# Designing a minibinder against a thiol:disulfide interchange protein

The target is a thiol:disulfide interchange protein from Chromatiaceae, or possibly one domain of it. The site is a patch of loops and helices around its cysteine-containing CPHC motif, and the binder is a 68-residue miniprotein.

Target sequence: MTLNRRRFNQFLIGALGASMLPTAGAELVQGQDWRPVDPPQPGDAPGKIEVLEFFSYGCPHCSDLNPLIDAWVKELPADVAFRRVPVSFGRAQWANLSRLYFALDSTDNLGRLNQAVFDALHKERVRLFTKEAIIEWIATQGVDTKAFAEAFDSFDVQTQLSRSDYLVGRYLIDAVPTIAVAGRYVVISQPRKGLPGLLTTADALIAKARAEGAAG

Starting design: DEEEELDEEIVDAAFRIMNMIYEGARERIRKAVRELRKEGYKLETEDEIDEFIFEVMLEVSEEEKRRQ

Folding the sequences together gives this model.
């Protein structure tokens, strides 16, 4: 009798594998994994599911996330659009970091230098909080500093900064990094999932948006 | 106390900017503020306060990495 009960327990191994696979859509919980955007935002990418990253160059967690986002973006399906939105939190020096982002973009330097800005602030401890400090650093990076300084002060960059502040309000962003999907969902950060968990949840919300026909 | 009110403003800013939504996050930031103040930072202008917020965030971020 005792030996037969040991053999009986050995037959349970094969029944466990198939039922333990999670499905992404079945595991999302409103208020835990995501919160709604109310009212929904139309976005700027018609016909696509738009993903926004709200970030700041001054945020250490945004710095840690950036290489992960760069890799993640390369693998996005054609029906998904990605865009970054810098956040100033109503602070002048943080607004200068947002101006830096937009000026790099408008002078066609963002692709080359975006990671370098994070590294300068967080690895090299370069202080980039004034226009003068930013221009001094830009001069070491092979950028036409006169053109960059003109972009930094330009109406176009100020307009982009104002639009980013507007979006922060519409999405009720009070912390960075924060990911929003389809103008409908904001990912809630969960410490146990780490920074990769933001992207895993974003993937599930993209699938949710696609199933609901929520392309912008 | 004006210093205590400023310190809580700094803690709130760092907490929001770093998205630190775990237990004990604010107290870690308060500890960093107290330690860094011993180095004699001037916190009289908005520029000085913003720079200090960044230094606080770097200290907390380094501590997070040391605990891994």
């Amino acid at each position: 009798m005792t030996l037969n009960r040991r053999r009986f327990n050995q037959f349970l191994i094969g029944a466990l594998g198939a039922s333990m696979l999670p499905t992404a859509g079945a595991e999302l919980v409103q208020g835990q994994d995501w919160r709604p955007v109310d009212p929904p935002q139309p976005g700027d990418a018609p016909g696509k599911i738009e993903v926004l990253e709200f970030f700041s160059y001054g945020c250490p967690h945004c710095s840690d996330l950036n290489p992960l986002i760069d890799a993640w973006v390369k693998e996005l399906p054609a029906d998904v659009a990605f865009r970054r939105v810098p956040v100033s939190f109503g602070r002048a020096q943080w607004a200068n970091l947002s101006r830096l982002y937009f000026a790099l973009d408008s002078t066609d330097n963002l692709g080359r230098l975006n990671q370098a800005v994070f590294d300068a602030l967080h690895k090299e401890r370069v202080r980039l909080f004034t226009k003068e400090a930013i221009i001094e650093w830009i001069a070491t990076q092979g950028v036409d500093t006169k053109a960059f300084a003109e972009a930094f002060d330009s109406f176009d960059v100020q307009t982009q900064l104002s639009r980013s502040d507007y979006l922060v309000g519409r999405y009720l962003i009070d912390a960075v990094p924060t990911i929003a999907v389809a103008g409908r969902y904001v990912v809630i950060s969960q410490p146990r999932k780490g920074l990769p968990g933001l992207l895993t949840t974003a993937d599930a919300l993209i699938a949710k948006a696609r199933a609901e026909g929520a392309a912008g | 106390d004006e210093e205590e009110e400023l310190d809580e403003e700094i803690v709130d800013a760092a907490f929001r900017i770093m998205n630190m939504i775990y237990e004990g996050a604010r107290e870690r930031i308060r500890k960093a503020v107290r330690e860094l103040r011993k180095e004699g930072y001037k916190l009289e202008t908005e520029d000085e306060i913003d720079e200090f917020i960044f230094e606080v965030m770097l200290e907390v971020s380094e501590e997070e990495k040391r605990r891994q």

In the starting model, the end of the binder's helix 1 and the following loop lie against target C59, H61, F89, D174 to P177 and P191. The binder's helix 3 runs past target R91, Q93, W94, L121, H122 and F129.

Every structure and outcome here comes from a computer prediction, with no laboratory measurement behind it. Each round is compared with the working design, the best one so far, and all mutations are in the binder.

## Helices 1 and 3 around target R91 and Q93

### Round 1

Problem: What does D to E at position 50, in helix 3, do to the starting design?

Solution: The variant is a much poorer predicted binder and is dropped. Binder D50 rests against target R91, Q93 and W94, forming a salt bridge with R91 and a hydrogen bond to the Q93 backbone. With glutamate, no reliable complex emerges. The charge is unchanged, so the extra methylene probably carries the carboxylate out of register with its partners.

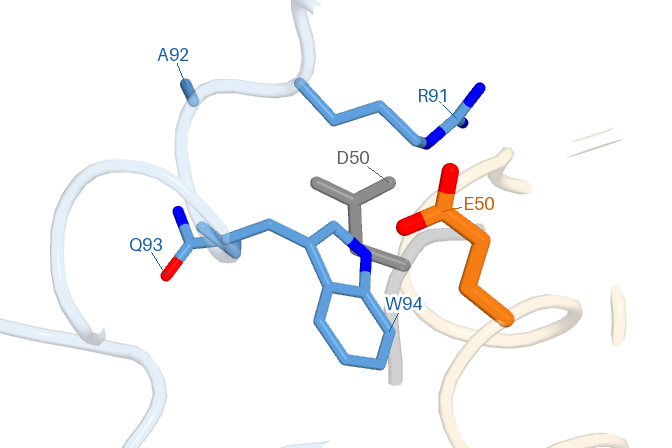
D to E at position 50, overlaid on the earlier pose near target R91, Q93 and W94, with the old side chain gray, the new one orange and target residues blue. Throughout, dashed lines are the polar contacts of just the one model drawn; the text counts only contacts that most of the models share.

### Round 2

Problem: How does the design respond to I to V at position 17, in helix 1, together with E to Q at position 55, in helix 3?

Solution: It is predicted to bind far more weakly, and neither mutation is kept. Binder I17 lies against target C59, F89 and W94, while the smaller valine trades C59 for R91. Binder E55 forms a salt bridge with target R127, whereas neutral glutamine only grazes R125.

The binder also shifts. Its R16 leaves target D174 and its M18 loses hold of P60 and H61, although its Y22 now meets H61 and its D50 hydrogen-bonds to W94. Reduced bulk, lost charge or both could be responsible.

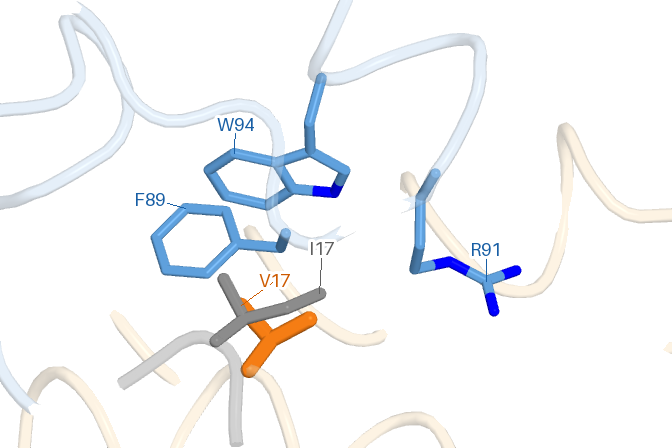
I to V at position 17 near target F89, R91 and W94, with the old binder overlaid on the new pose.

### Round 3

Problem: What follows from D to E at position 12, in helix 1, together with D to H at position 47, in helix 3?

Solution: The pair gives a better predicted binder, which becomes the working design. Position 12 has no lasting contact with the target either way. Binder H47 sits against target Q93 as the aspartate does, but lacks its hydrogen bond in this model. These contacts do not explain the gain, and neither mutation can be credited alone.

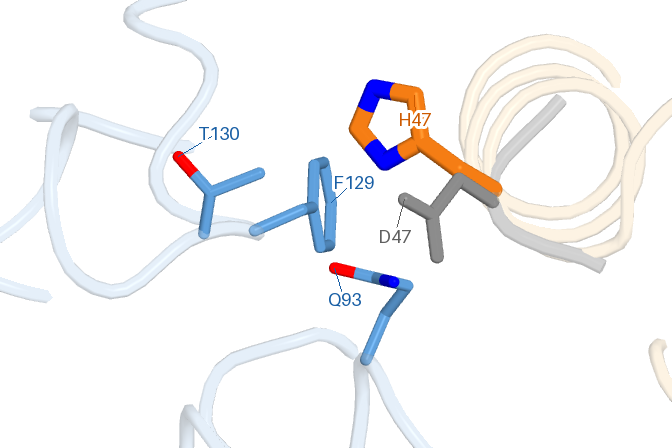
D to H at position 47, with target Q93, F129 and T130.

## Helix 3 along target R91 to W94

### Round 4

Problem: What happens with I to D at position 53?

Solution: Predicted binding is much weaker, so isoleucine stays. Binder I53 leans on target R91 and W94, and the aspartate variant finds no convincing placement. An acid near arginine might seem attractive, but this spot probably needs nonpolar cover for the arginine's carbon chain and the tryptophan ring.

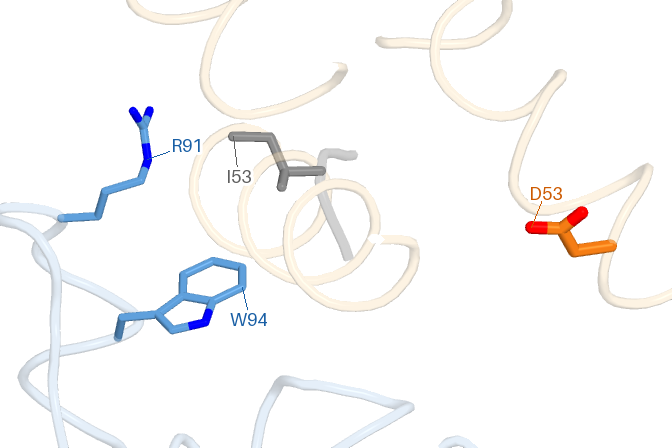
I to D at position 53, overlaid on the earlier pose near target R91 and W94.

### Round 5

Problem: How does I to T at position 49 fare?

Solution: This is a far poorer predicted binder, and it is set aside. Binder I49 only brushes target R91, yet with threonine the model cannot settle on a complex. So light a contact does not explain the loss. The smaller, more polar residue may weaken the binder's own core.

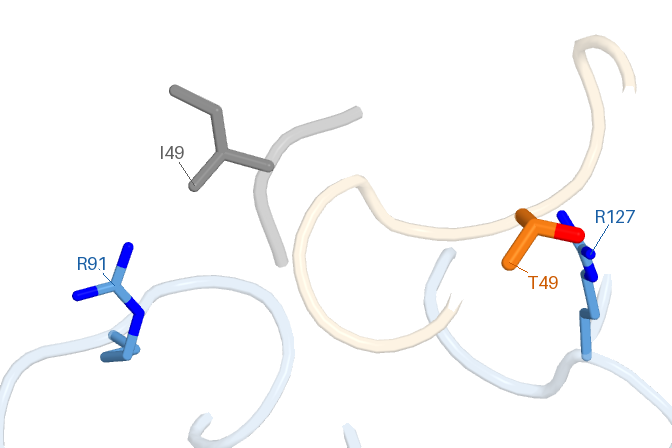
I to T at position 49, overlaid on the earlier pose near target R91 and R127.

### Round 6

Problem: What is the effect of E to V at position 46?

Solution: The variant is predicted to bind much more weakly, and glutamate is retained. In the working design, binder E46 just skims target A92, while the valine variant has no dependable pose. That contact explains little. However, E46 pairs with target R91 in the starting model, so nearby negative charge may matter.

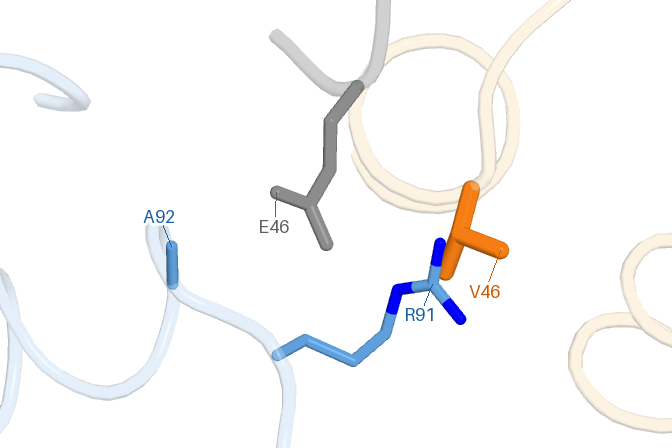
E to V at position 46, overlaid on the earlier pose near target R91 and A92.

### Round 7

Problem: What does D to T at position 50 do?

Solution: It makes a much poorer predicted binder and is discarded. The model no longer places the binder with any certainty. Threonine is close to aspartate in size, but its neutral hydroxyl cannot replace the salt bridge to target R91, and its branch may fit badly beside Q93 and W94.

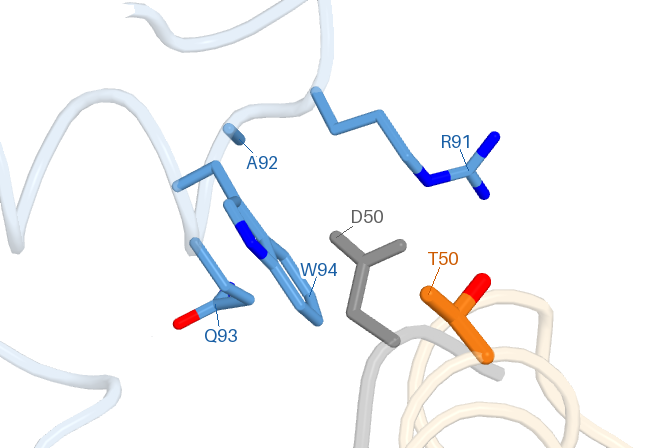
D to T at position 50, overlaid on the earlier pose near target R91, Q93 and W94.

### Round 8

Problem: And D to S at position 50?

Solution: Serine is also predicted to bind far more weakly, so aspartate remains. Again no trustworthy complex forms. Serine is unbranched, so branching cannot be the whole story. Taken with glutamate and threonine, it suggests that reaching both target R91 and the Q93 backbone takes a negative charge at just the right length.

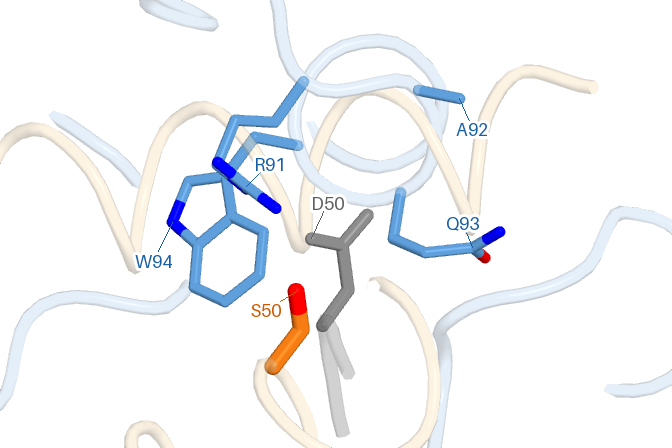
D to S at position 50, overlaid on the earlier pose near target R91, Q93 and W94.

## The surface around the target's CPHC motif

### Round 9

Problem: How does the design take M to Y at position 57, in helix 3?

Solution: The result is a far poorer predicted binder, and the mutation is not adopted. Binder M57 nestles against target P60 and W94, whereas tyrosine leaves the binding mode uncertain. Flexible methionine can mold itself to those rings, and a rigid ring with a polar tip probably cannot.

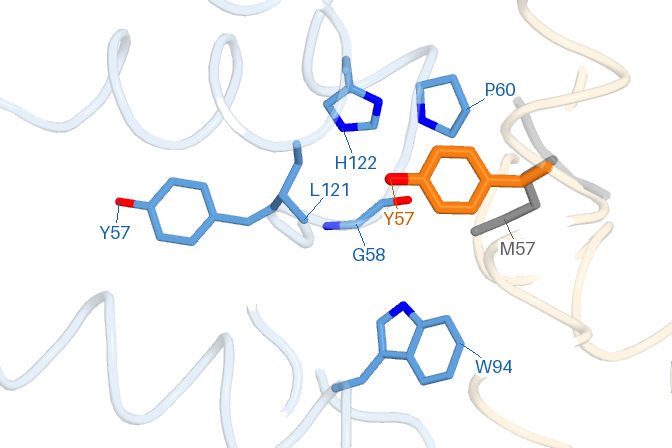
M to Y at position 57, with target G58, P60, W94, L121 and H122.

### Round 10

Problem: What comes of R to F at position 16, in helix 1?

Solution: Predicted binding weakens sharply, and arginine stays. Both side chains lie against target F89 and D174. Arginine also hydrogen-bonds to the D174 backbone, which a phenyl ring cannot do, and the variant loses the main-chain hydrogen bond to target V176 as well.

Elsewhere, binder I21 leaves target S189 and binder E55 gains a salt bridge with R125. The lost hydrogen bonds are the likeliest cause, since they appear to pin the end of helix 1 to the target's loop.

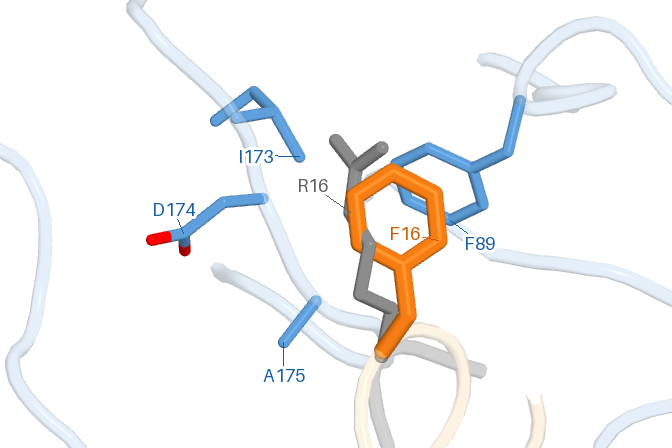
R to F at position 16, with target F89, I173, D174 and A175.

### Round 11

Problem: What happens with F to L at position 54, in helix 3?

Solution: The leucine variant is predicted to bind much more weakly and is left behind. Binder F54 fits among target G58, L121, H122 and F129, while leucine yields no well-defined complex. Both residues are hydrophobic, so this pocket seems to need the size and flat face of the ring.

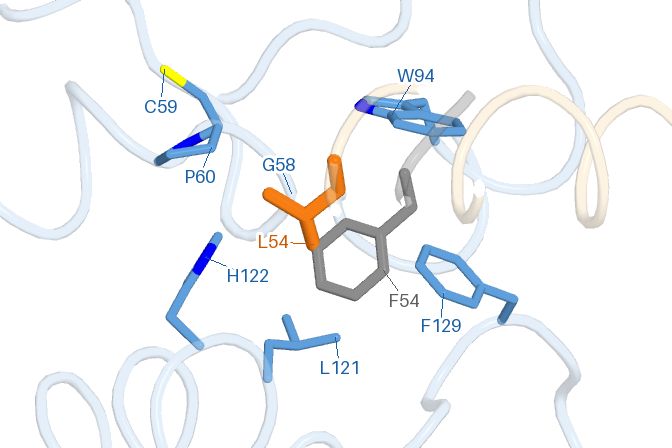
F to L at position 54, overlaid on the earlier pose near target G58, L121, H122 and F129.

### Round 12

Problem: What does I to F at position 17, in helix 1, do?

Solution: The variant is predicted to bind more tightly and becomes the working design. Phenylalanine keeps isoleucine's contacts with target F89 and W94, gives up C59, and reaches S56 and S88. Binder F54 now touches W94 too. The larger ring probably fills this hollow better and completes an aromatic cluster across the interface.

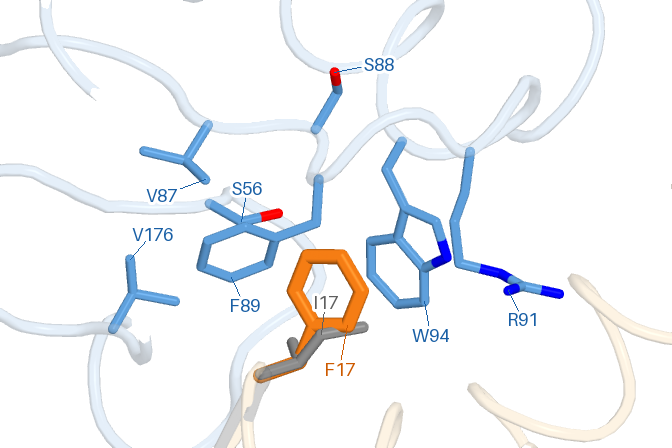
I to F at position 17, with target S56, S88, F89 and W94.

### Round 13

Problem: How does D to F at position 50, in helix 3, fare?

Solution: It gives a much poorer predicted binder, with no change to the working design. The variant cannot be placed reliably. Despite the nearby aromatic cluster, a ring here can supply neither aspartate's salt bridge to target R91 nor its hydrogen bond to the Q93 backbone, and it may crowd both residues.

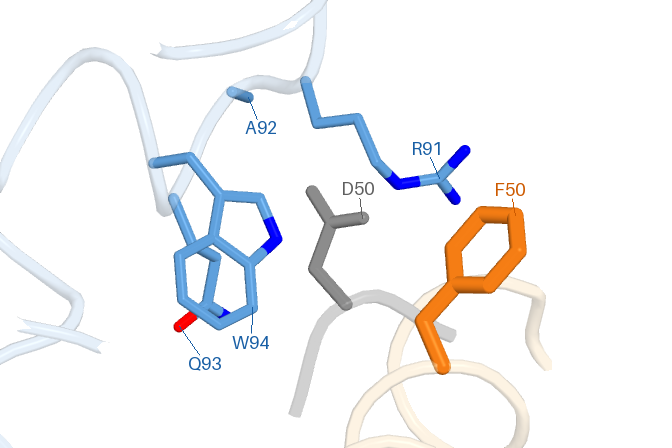
D to F at position 50, overlaid on the earlier pose near target R91, Q93 and W94.

## The loop after helix 1 and the rim of the site

### Round 14

Problem: What is the effect of N to I at position 19, in the loop?

Solution: This variant is a poorer predicted binder, so asparagine is kept. The main-chain hydrogen bond to target V176 survives, but the side chain moves from A175 and V176 toward P177 and S189. Isoleucine cannot make asparagine's hydrogen bond to the P177 backbone, which plausibly accounts for the loss.

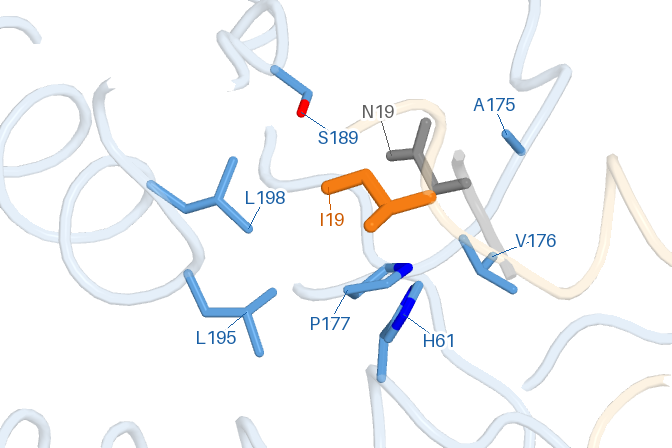
N to I at position 19, with target A175, V176, P177 and S189.

### Round 15

Problem: What follows from E to D at position 51, in helix 3?

Solution: Predicted binding is about the same, and the working design stands. Binder E51 rests on target F129. The shorter aspartate instead hydrogen-bonds to Q93 and forms a salt bridge with R127, which binder E55 now also lies against. The new polar contacts may simply offset the lost packing.

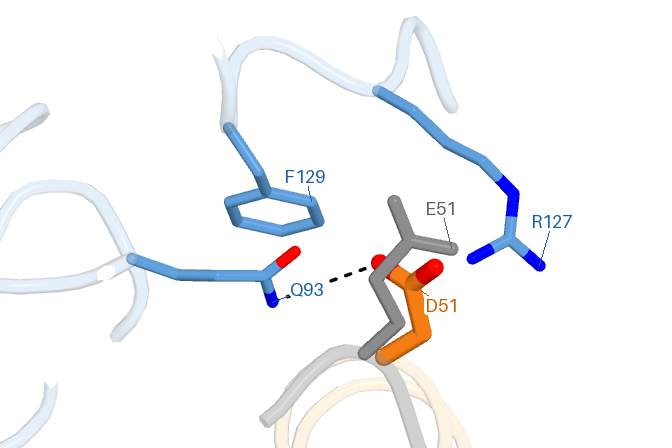
E to D at position 51, with target Q93, R127 and F129.

### Round 16

Problem: How does the design respond to I to P at position 21, in the loop?

Solution: Proline makes a better predicted binder, and the mutation is carried forward. Isoleucine touches target S189, Q190 and P191, and proline keeps only S189 and P191, so added contact does not explain the gain. Proline restricts the backbone and may hold the loop in a shape suited to the target.

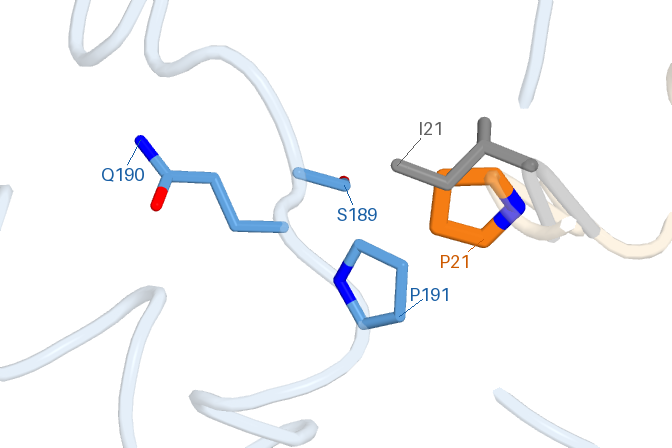
I to P at position 21, with target S189, Q190 and P191.

## Helix 1 beside target F89 and R91

### Round 17

Problem: With binder P21 in place, what does F to I at position 17 do?

Solution: The reversal is predicted to bind more weakly, and phenylalanine stays. Isoleucine regains target C59 and keeps F89 and W94, but loses S56 and S88. A hydrogen bond between binder H47 and target Q93, present in the working design, also disappears. The ring's advantage therefore holds with either version of the loop, probably because it fills more space.

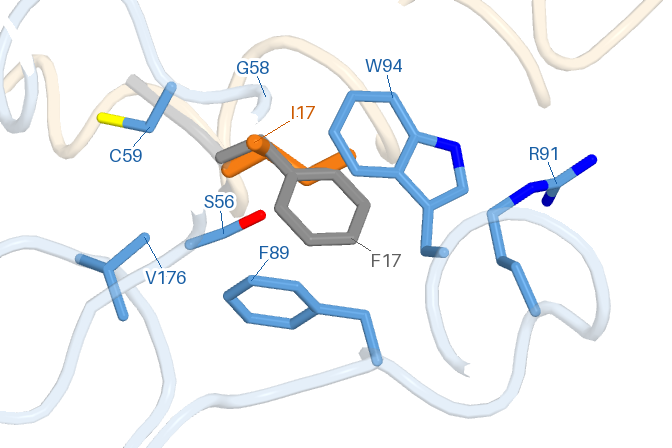
F to I at position 17, with target S56, C59, F89 and W94.

### Round 18

Problem: What happens with E to K at position 9?

Solution: The variant is neither a better nor a poorer predicted binder, and it is not taken up. Binder E9 forms a salt bridge with target R91, while lysine makes no persistent contact. Binder E46 pairs with R91 instead, which may compensate, and binder E51 slips off target R127.

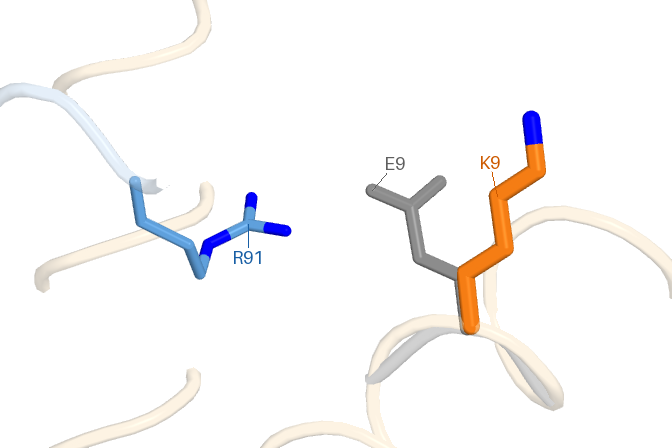
E to K at position 9, with target R91.

## What the target wants from a binder

The best design overall is the working design from round 16. It carries D to E at position 12, I to F at position 17, D to H at position 47 and I to P at position 21. It is a far better predicted binder than the start, and its interface is modelled with confidence.

Final design: DEEEELDEEIVEAAFRFMNMPYEGARERIRKAVRELRKEGYKLETEHEIDEFIFEVMLEVSEEEKRRQ

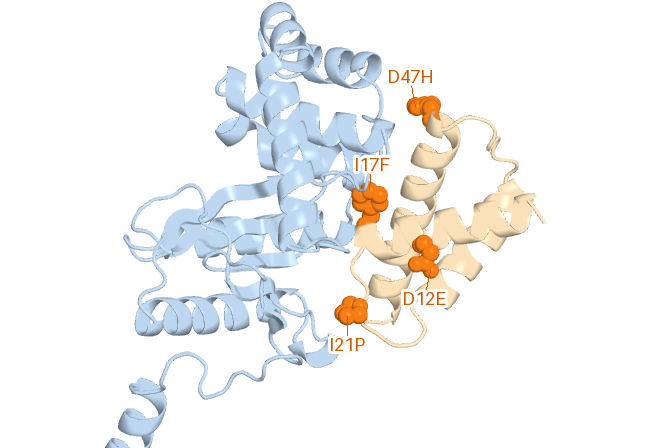
The whole final complex, with the target pale blue, the binder pale orange and side chains that differ from the start as orange spheres.

The predictions favor a hydrophobic center around target W94. Binder F17 supplies a ring beside target F89, and binder F54 supplies another against L121, H122 and F129. Nonpolar I53 and flexible M57 on the binder complete the patch.

Around that center, they favor precise polar side chains: binder D50 for target R91, and binder R16 and N19 for the target backbone at D174 and P177. Proline suits loop position 21. Binder E12 and H47 are supported only as a pair, while positions 9 and 51 each tolerate the alternative tried.

The predictions argue against replacing binder D50, even with glutamate, and against smaller aliphatic residues at 17 or 54, an acid at 53, tyrosine at 57, or hydrophobic replacements at 16 and 19. They also favor keeping binder E46 and I49, even though both make little contact with the target.